Student: The target is a DUF2513 domain-containing protein from an unclassified Mesorhizobium: MPTLSDSYEVIGRILAKLILNGLRRQELEAKPIYSENYPTGDDVHHFVDVMEWLRAEGLVTVLSQNIAGGYFGAQLTAKGIVAIEKGSFNGSSSIRETVEARPGGLTSDNYGKIGSFVGGLIGGFAQSAQ

The starting design is a 77-residue minibinder: MPERIKEIFRELFPEALENLNEEEIDRTIEQVYDIFEAYPDNPDSEDFKGFLSVAQYIFGKYDPDKFYKFADAIKKQ

The two are predicted to dock like this:
Amino acid sequence: MPTLSDSYEVIGRILAKLILNGLRRQELEAKPIYSENYPTGDDVHHFVDVMEWLRAEGLVTVLSQNIAGGYFGAQLTAKGIVAIEKGSFNGSSSIRETVEARPGGLTSDNYGKIGSFVGGLIGGFAQSAQ
Amino acid sequence: MPERIKEIFRELFPEALENLNEEEIDRTIEQVYDIFEAYPDNPDSEDFKGFLSVAQYIFGKYDPDKFYKFADAIKKQ
């Protein structure tokens, strides 16, 4: 069963892929997110859960979703761009700067830190709206 | 992937291809095909049950017989 920490890592990996393609819409699927062989059905389900959370929170938009748990035309929203540009992520560095500095990939721990930072931002947005 | 497999998929799952353009349809069939090659066609396998769980989650319903027919078509190629 995936934990919130597992979800944070998946969030970080998805956001990194979106950052590295700029505003160009791209296909996302579970396989490249999980660096093993083919992901299990539970892994694909978890990937879809995270994507739907990102969409519901207004960070990511997609053009379509398919039966395999893949997405077409995925792109950061304006709210997503604000989140990844926050300079308080790592000292004075934003998520975008951190990802672009290592286009070949980050560690699982660093992806998890990206996810938890974004989770905190969304929690803060919800608090302010009350 | 053989063109016959694409034709069979389109007949079995027309609702799954709704609102997709031709390139997206090809990618979708390719993704499902790869899943079925990675999973055994045994209905009790954890991997196959995992895929059915994803399909049910996304579409809210699925017909297991259609998935078995698709798996059978792949085996016969």

Where do they meet?

Tutor: Mainly along binder helices 3 and 4. The target offers a hydrophobic loop at I67 and A68, strands bearing E27, N66 and F72, a loop from Y38 to T40, and a helix bearing V44, H45 and V48. All structures and binding outcomes here are computed rather than measured.

Student: How does the F59D mutant stack up against the starting design?

Tutor: Roughly level in predicted binding, so the start remains the current lead. Phenylalanine rests against target N66 and I67, whereas aspartate only grazes I67, suggesting that this packing is dispensable.

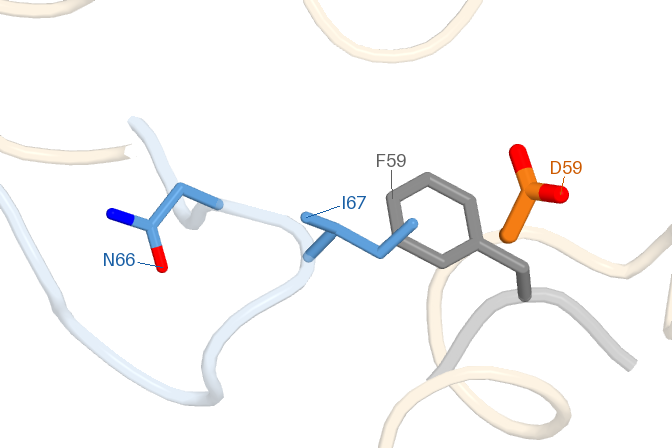
F59D beside target N66 and I67, with the old side chain gray, the new one orange and target residues blue. Each close-up shows one of several predicted models, with close polar atoms joined by dashes; the discussion ignores those that don't recur across predictions.

Student: What's the binding verdict on L20F with Y57K?

Tutor: Favorable: stronger predicted binding, making this the current lead. In a binder loop, F20 keeps leucine's contact with target F72 and adds N66. On helix 4, position 57 trades target V48 for H45. Binder D34 also gains a salt bridge to target K31, but neither edit can take sole credit.

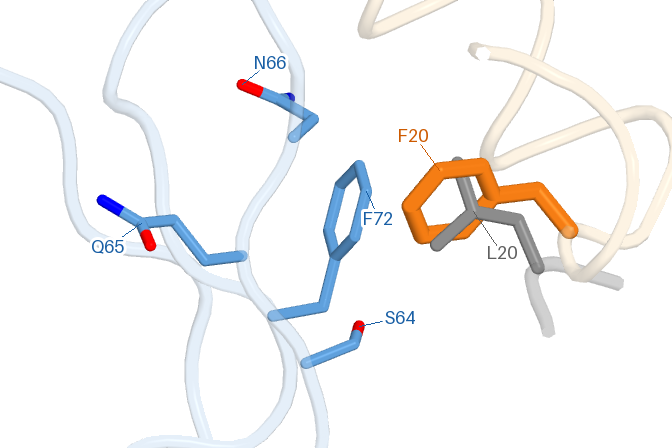
L20F beside target S64, Q65, N66 and F72.

Student: How does I58S fare against the current lead?

Tutor: About equally in the predictions, so isoleucine stays. In the current lead it has no steady target contact from helix 4; serine hydrogen-bonds to target Q65 without evident benefit.

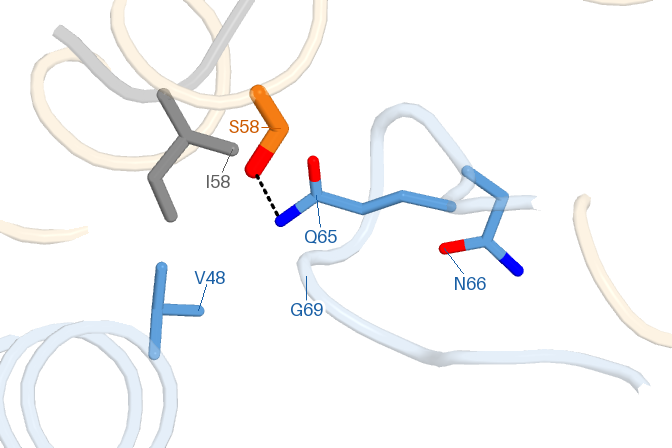
I58S near target V48 and Q65, with the old binder overlaid on the new pose.

Student: Is Q31M with I35L deleterious to binding?

Tutor: No, it is predicted to be advantageous, and both helix 3 edits are kept. Position 31 gives up hydrogen bonds to target E27 and N66, and methionine lies across E27, E29, A68 and F72. Position 35 shifts from target Y38 to P39 and V44, while binder Y39 gains a hydrogen bond to the target P39 backbone. Broader nonpolar packing may outweigh the lost bonds.

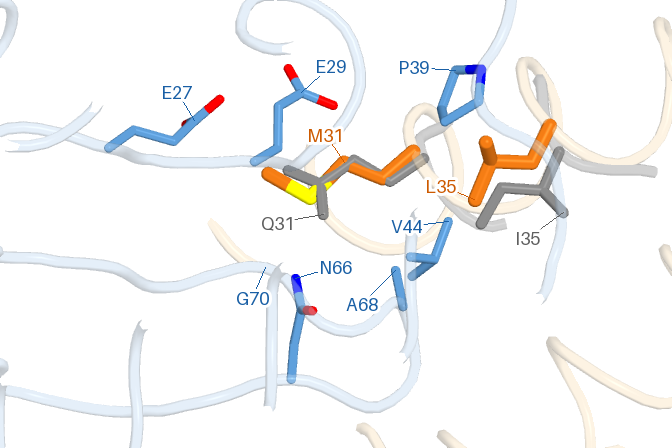
Q31M and I35L among target E27, E29, P39, V44 and A68.

Student: Does the mutant with F20I and E24Q retain less affinity than the current lead?

Tutor: Yes, far less is predicted. F20 covers target S64, N66 and F72, while isoleucine merely brushes S64. Position 24, on helix 3, touches target F72 either way. Losing the flat ring is a plausible cause, though the edits come together and binder L35 and Y39 also lose contacts.

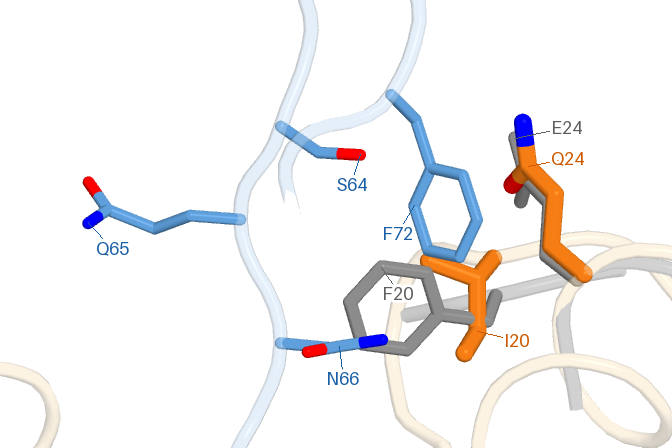
F20I and E24Q beside target S64, N66 and F72.

Student: How does A16V with A38P stack up?

Tutor: Behind the current lead, as modelled. Position 16 on helix 2 still meets target I67, and position 38 still meets target Y38, but binder Y39 loses its bond to target P39. Proline may distort helix 3, although valine could also contribute.

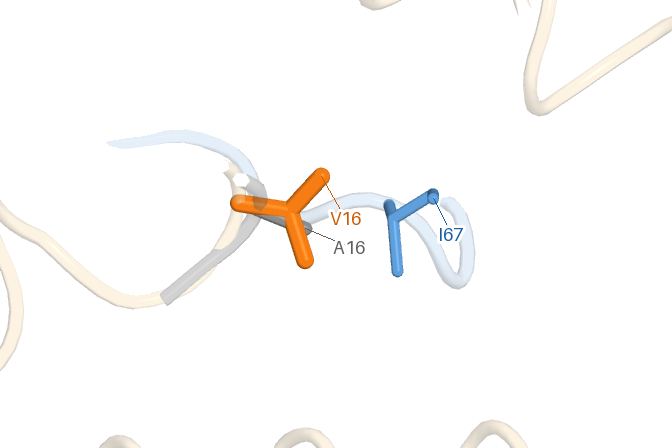
A16V beside target I67.

Student: What's the verdict on F51S with V54L?

Tutor: Unfavorable: weaker predicted binding. On helix 4, F51 leans on target A68, whereas serine hardly reaches G41. Leucine keeps valine's contacts with target V44 and H45 and adds a backbone hydrogen bond to H45. The missing ring may be the cost, but neither edit is isolated.

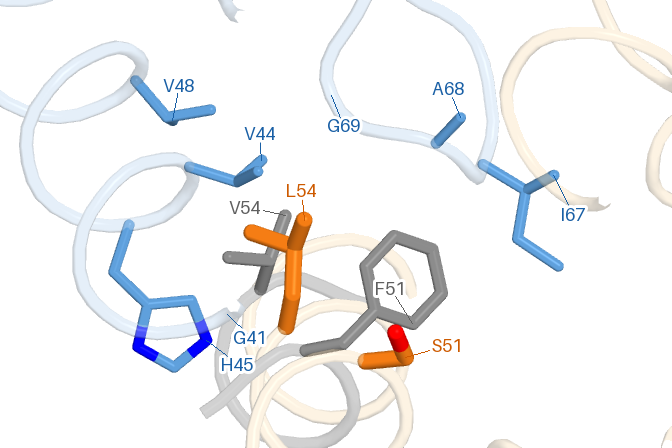
V54L and F51S near target G41, V44, H45 and A68.

Student: How does G50H with V54H fare?

Tutor: Worse, by prediction. G50 scarcely meets the target and V54 sits against target V44 and H45. Both histidines hydrogen-bond to target D42, and H54 also to target H45, but the V44 contact disappears, as do hydrogen bonds from binder Y39 and S53. The new bonds may not repay those losses.

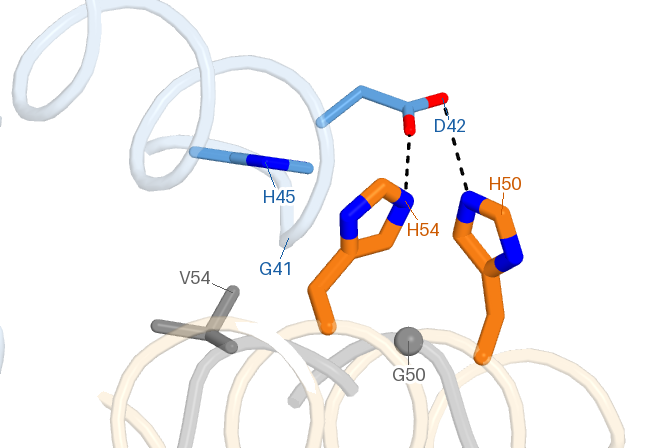
V54H and G50H near target G41, D42 and H45, with the old binder overlaid on the new pose.

Student: Is V32M with A38V deleterious?

Tutor: Yes, in the predictions. On helix 3, position 32 adds target I67 to its A68 contact, and position 38 stays against target Y38. However, binder L35 loses target V44 and binder S53 loses its bond to target H45, so the added bulk perhaps disturbs the fit.

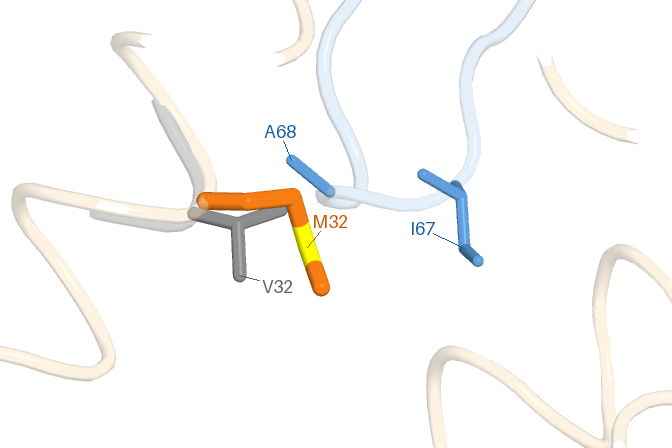
V32M beside target I67 and A68.

Student: Does I58P with F67L retain less affinity?

Tutor: Yes, far less is expected. In the current lead, I58 touches target Q65, and F67 on helix 5 touches target I67. The mutant cannot be placed reliably, so its contacts are unknown; proline disrupting helix 4 is one possibility.

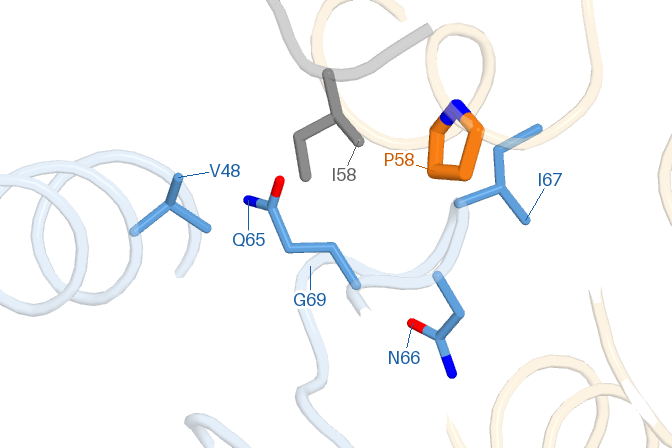
I58P near target V48 and Q65, with the mutant overlaid on the earlier design's pose.

Student: How does L35N with V54H stack up?

Tutor: Behind the current lead in predicted binding. Asparagine largely gives up leucine's packing against target P39 and V44. Position 54 moves from target V44 and H45 to V48 and G69, bonding to the G69 backbone. Both edits put polar groups where nonpolar ones covered target V44, which probably suits it poorly.

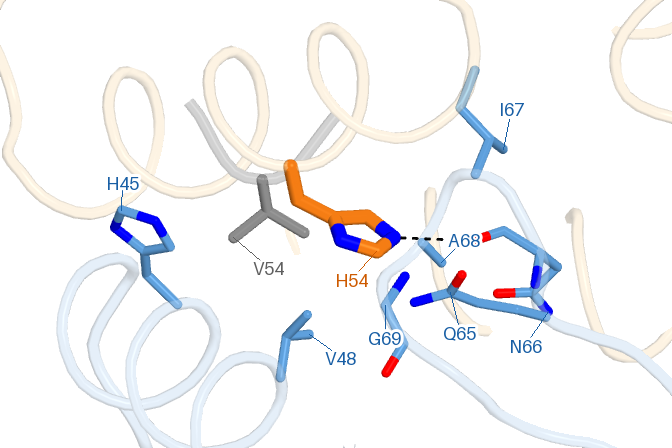
V54H near target H45, V48 and G69.

Student: What's the verdict on Y39E?

Tutor: Unfavorable: much weaker predicted binding. This loop tyrosine hydrogen-bonds to the backbone of target P39 and G41 and rests on T40. Glutamate makes no lasting contact, and binder M31 and L35 lose some packing, suggesting that tyrosine anchors this side of the interface.

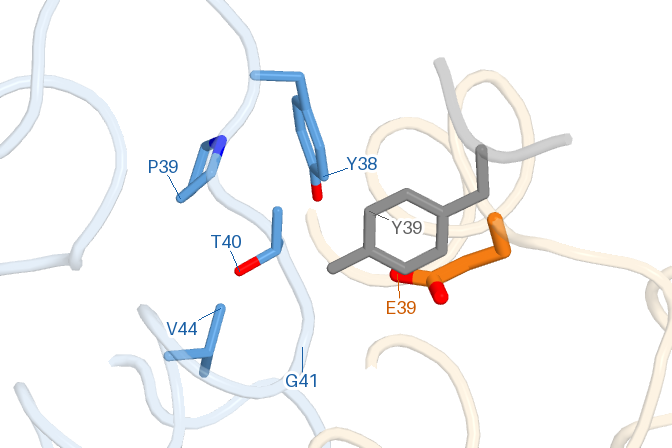
Y39E beside target P39, T40 and G41.

Student: How does T28H with L35F fare?

Tutor: Far worse, as computed. On helix 3, T28 hydrogen-bonds to target N66, and L35 fits against target P39 and V44. The rings may be too bulky, but without a trustworthy bound arrangement that remains a guess.

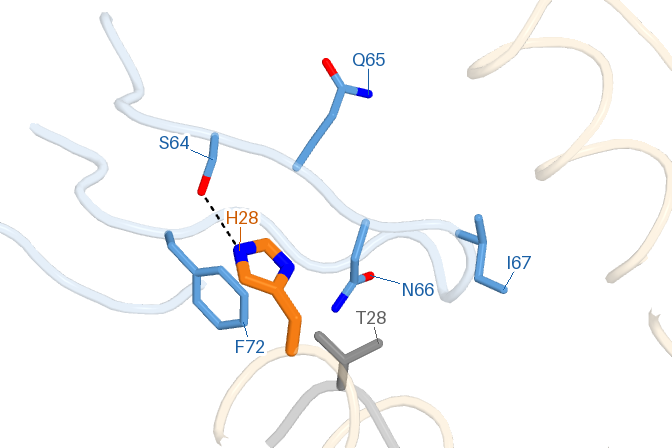
T28H near target N66, I67 and F72.

Student: Is D47H deleterious?

Tutor: Yes, it is predicted to be. Both side chains touch target T40 from helix 4, and binder A55 even gains target I67, so the contacts don't explain the decline.

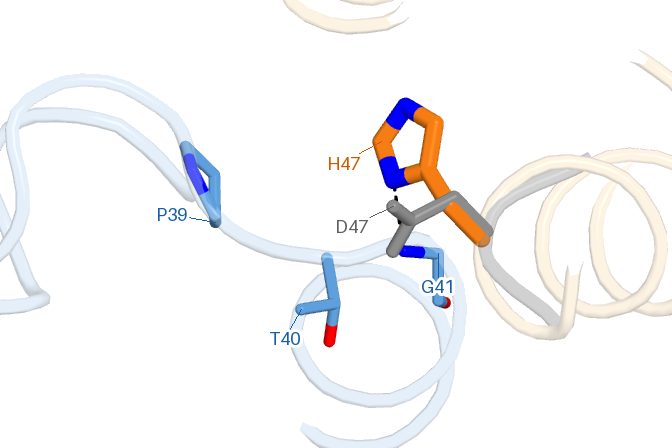
D47H beside target P39, T40 and G41.

Student: Does R27Y retain less affinity?

Tutor: Yes, far less by prediction. From helix 3, arginine forms salt bridges with target E27 and E29 and lies against F72. The mutant's placement is uncertain, but losing the positive charge beside two glutamates is a likely cause.

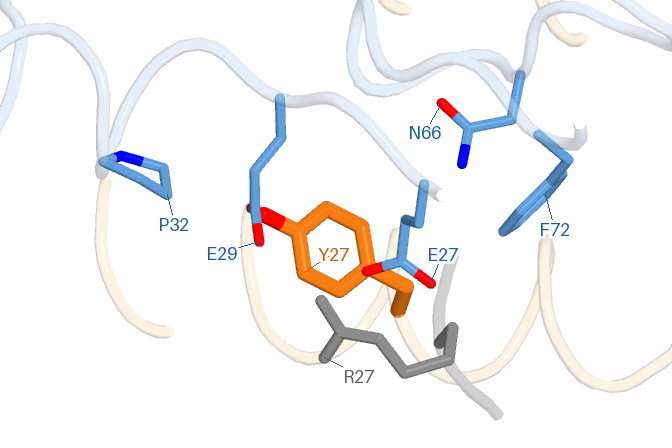
R27Y near target E27, E29 and F72, with the mutant overlaid on the earlier design's pose.

Student: How does V54M stack up?

Tutor: Ahead in predicted binding, and it becomes the current lead. Methionine keeps valine's contacts with target V44 and H45 and extends to V48, A68 and G69. Its long, flexible, nonpolar chain seems to fill the space between the target's helix and loop.

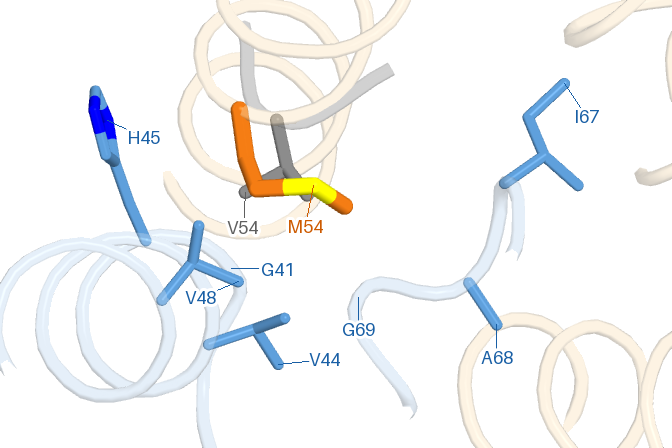
V54M among target V44, H45, V48, A68 and G69.

Student: What's the verdict on M54N?

Tutor: Unfavorable: much weaker modelled binding. Asparagine abandons methionine's contacts for target G41 and D42, hydrogen-bonding to D42. As with histidine here, a polar bond appears to be a poor substitute for nonpolar packing.

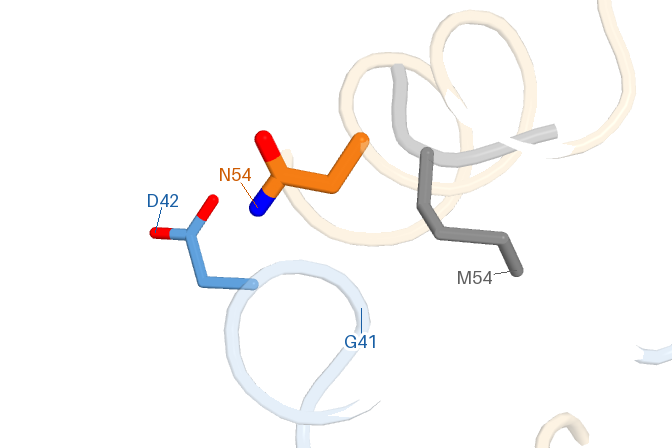
M54N near target G41 and D42, with the old binder overlaid on the new pose.

Student: How does A38S fare?

Tutor: About equally in the predictions, so alanine stays. Both touch target Y38, and the added hydroxyl appears to matter little.

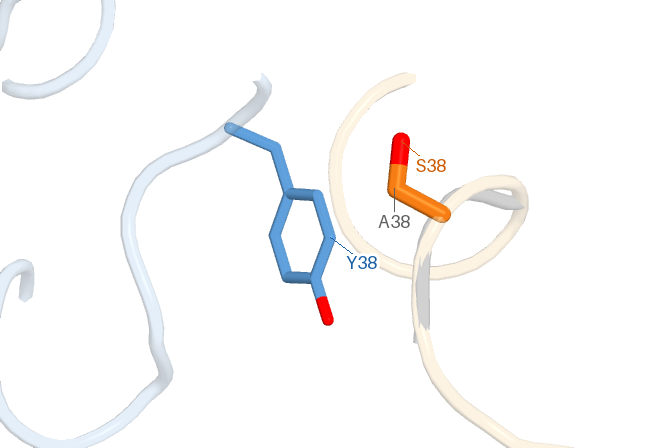
A38S beside target Y38.

Student: Is F20L with E24V deleterious?

Tutor: Yes, as modelled. Leucine loses the ring's hold on target S64, N66 and F72, while position 24 still touches F72. This again points to phenylalanine at 20, though both mutants that remove it also remove binder E24.

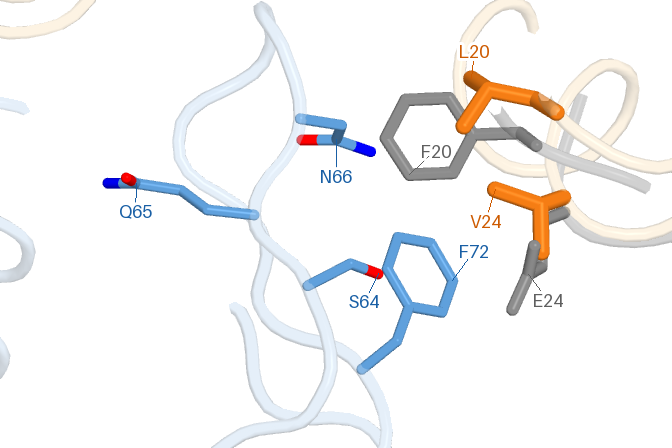
F20L and E24V beside target S64, N66 and F72.

Student: Which design is best overall?

Tutor: The one carrying L20F, Q31M, I35L, V54M and Y57K, predicted to bind far better than the start, with a confidently modelled interface: MPERIKEIFRELFPEALENFNEEEIDRTIEMVYDLFEAYPDNPDSEDFKGFLSMAQKIFGKYDPDKFYKFADAIKKQ

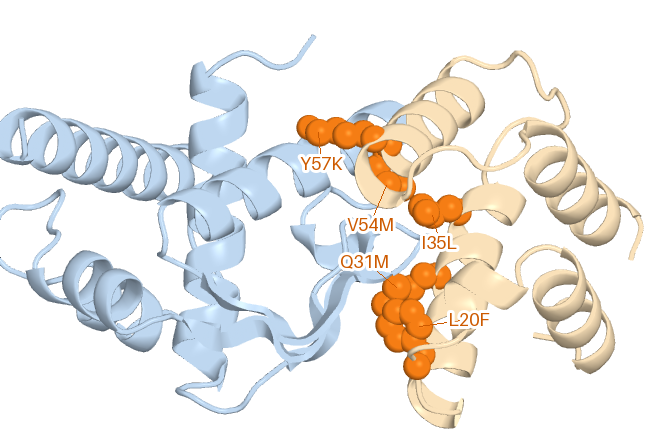
The final complex, with the target pale blue, the binder pale orange and side chains that differ from the start as orange spheres.

Student: What does this target want from a binder?

Tutor: The predictions favor broad nonpolar packing alongside specific polar anchors. Single edits give the clearest evidence: methionine at 54 spanning target V44 to the A68 loop, arginine at 27 pairing with target E27 and E29, and tyrosine at 39 bonding to the target backbone.

Paired edits suggest, less firmly, an aromatic ring at 20 over target N66 and F72, methionine at 31 across target A68 and F72, and leucine at 35 against target P39 and V44. Binder K57 ends up in a salt bridge with target D49, though its own contribution is unknown.

Serine at 38 or 58 and aspartate at 59 appear tolerated in the designs tested. The predictions disfavor polar replacements at 54, even those that add hydrogen bonds, along with histidine at 47 and the loss of R27 or Y39. More tentatively, they argue against proline in the interface helices and added bulk at 28, 32, 35 or 38.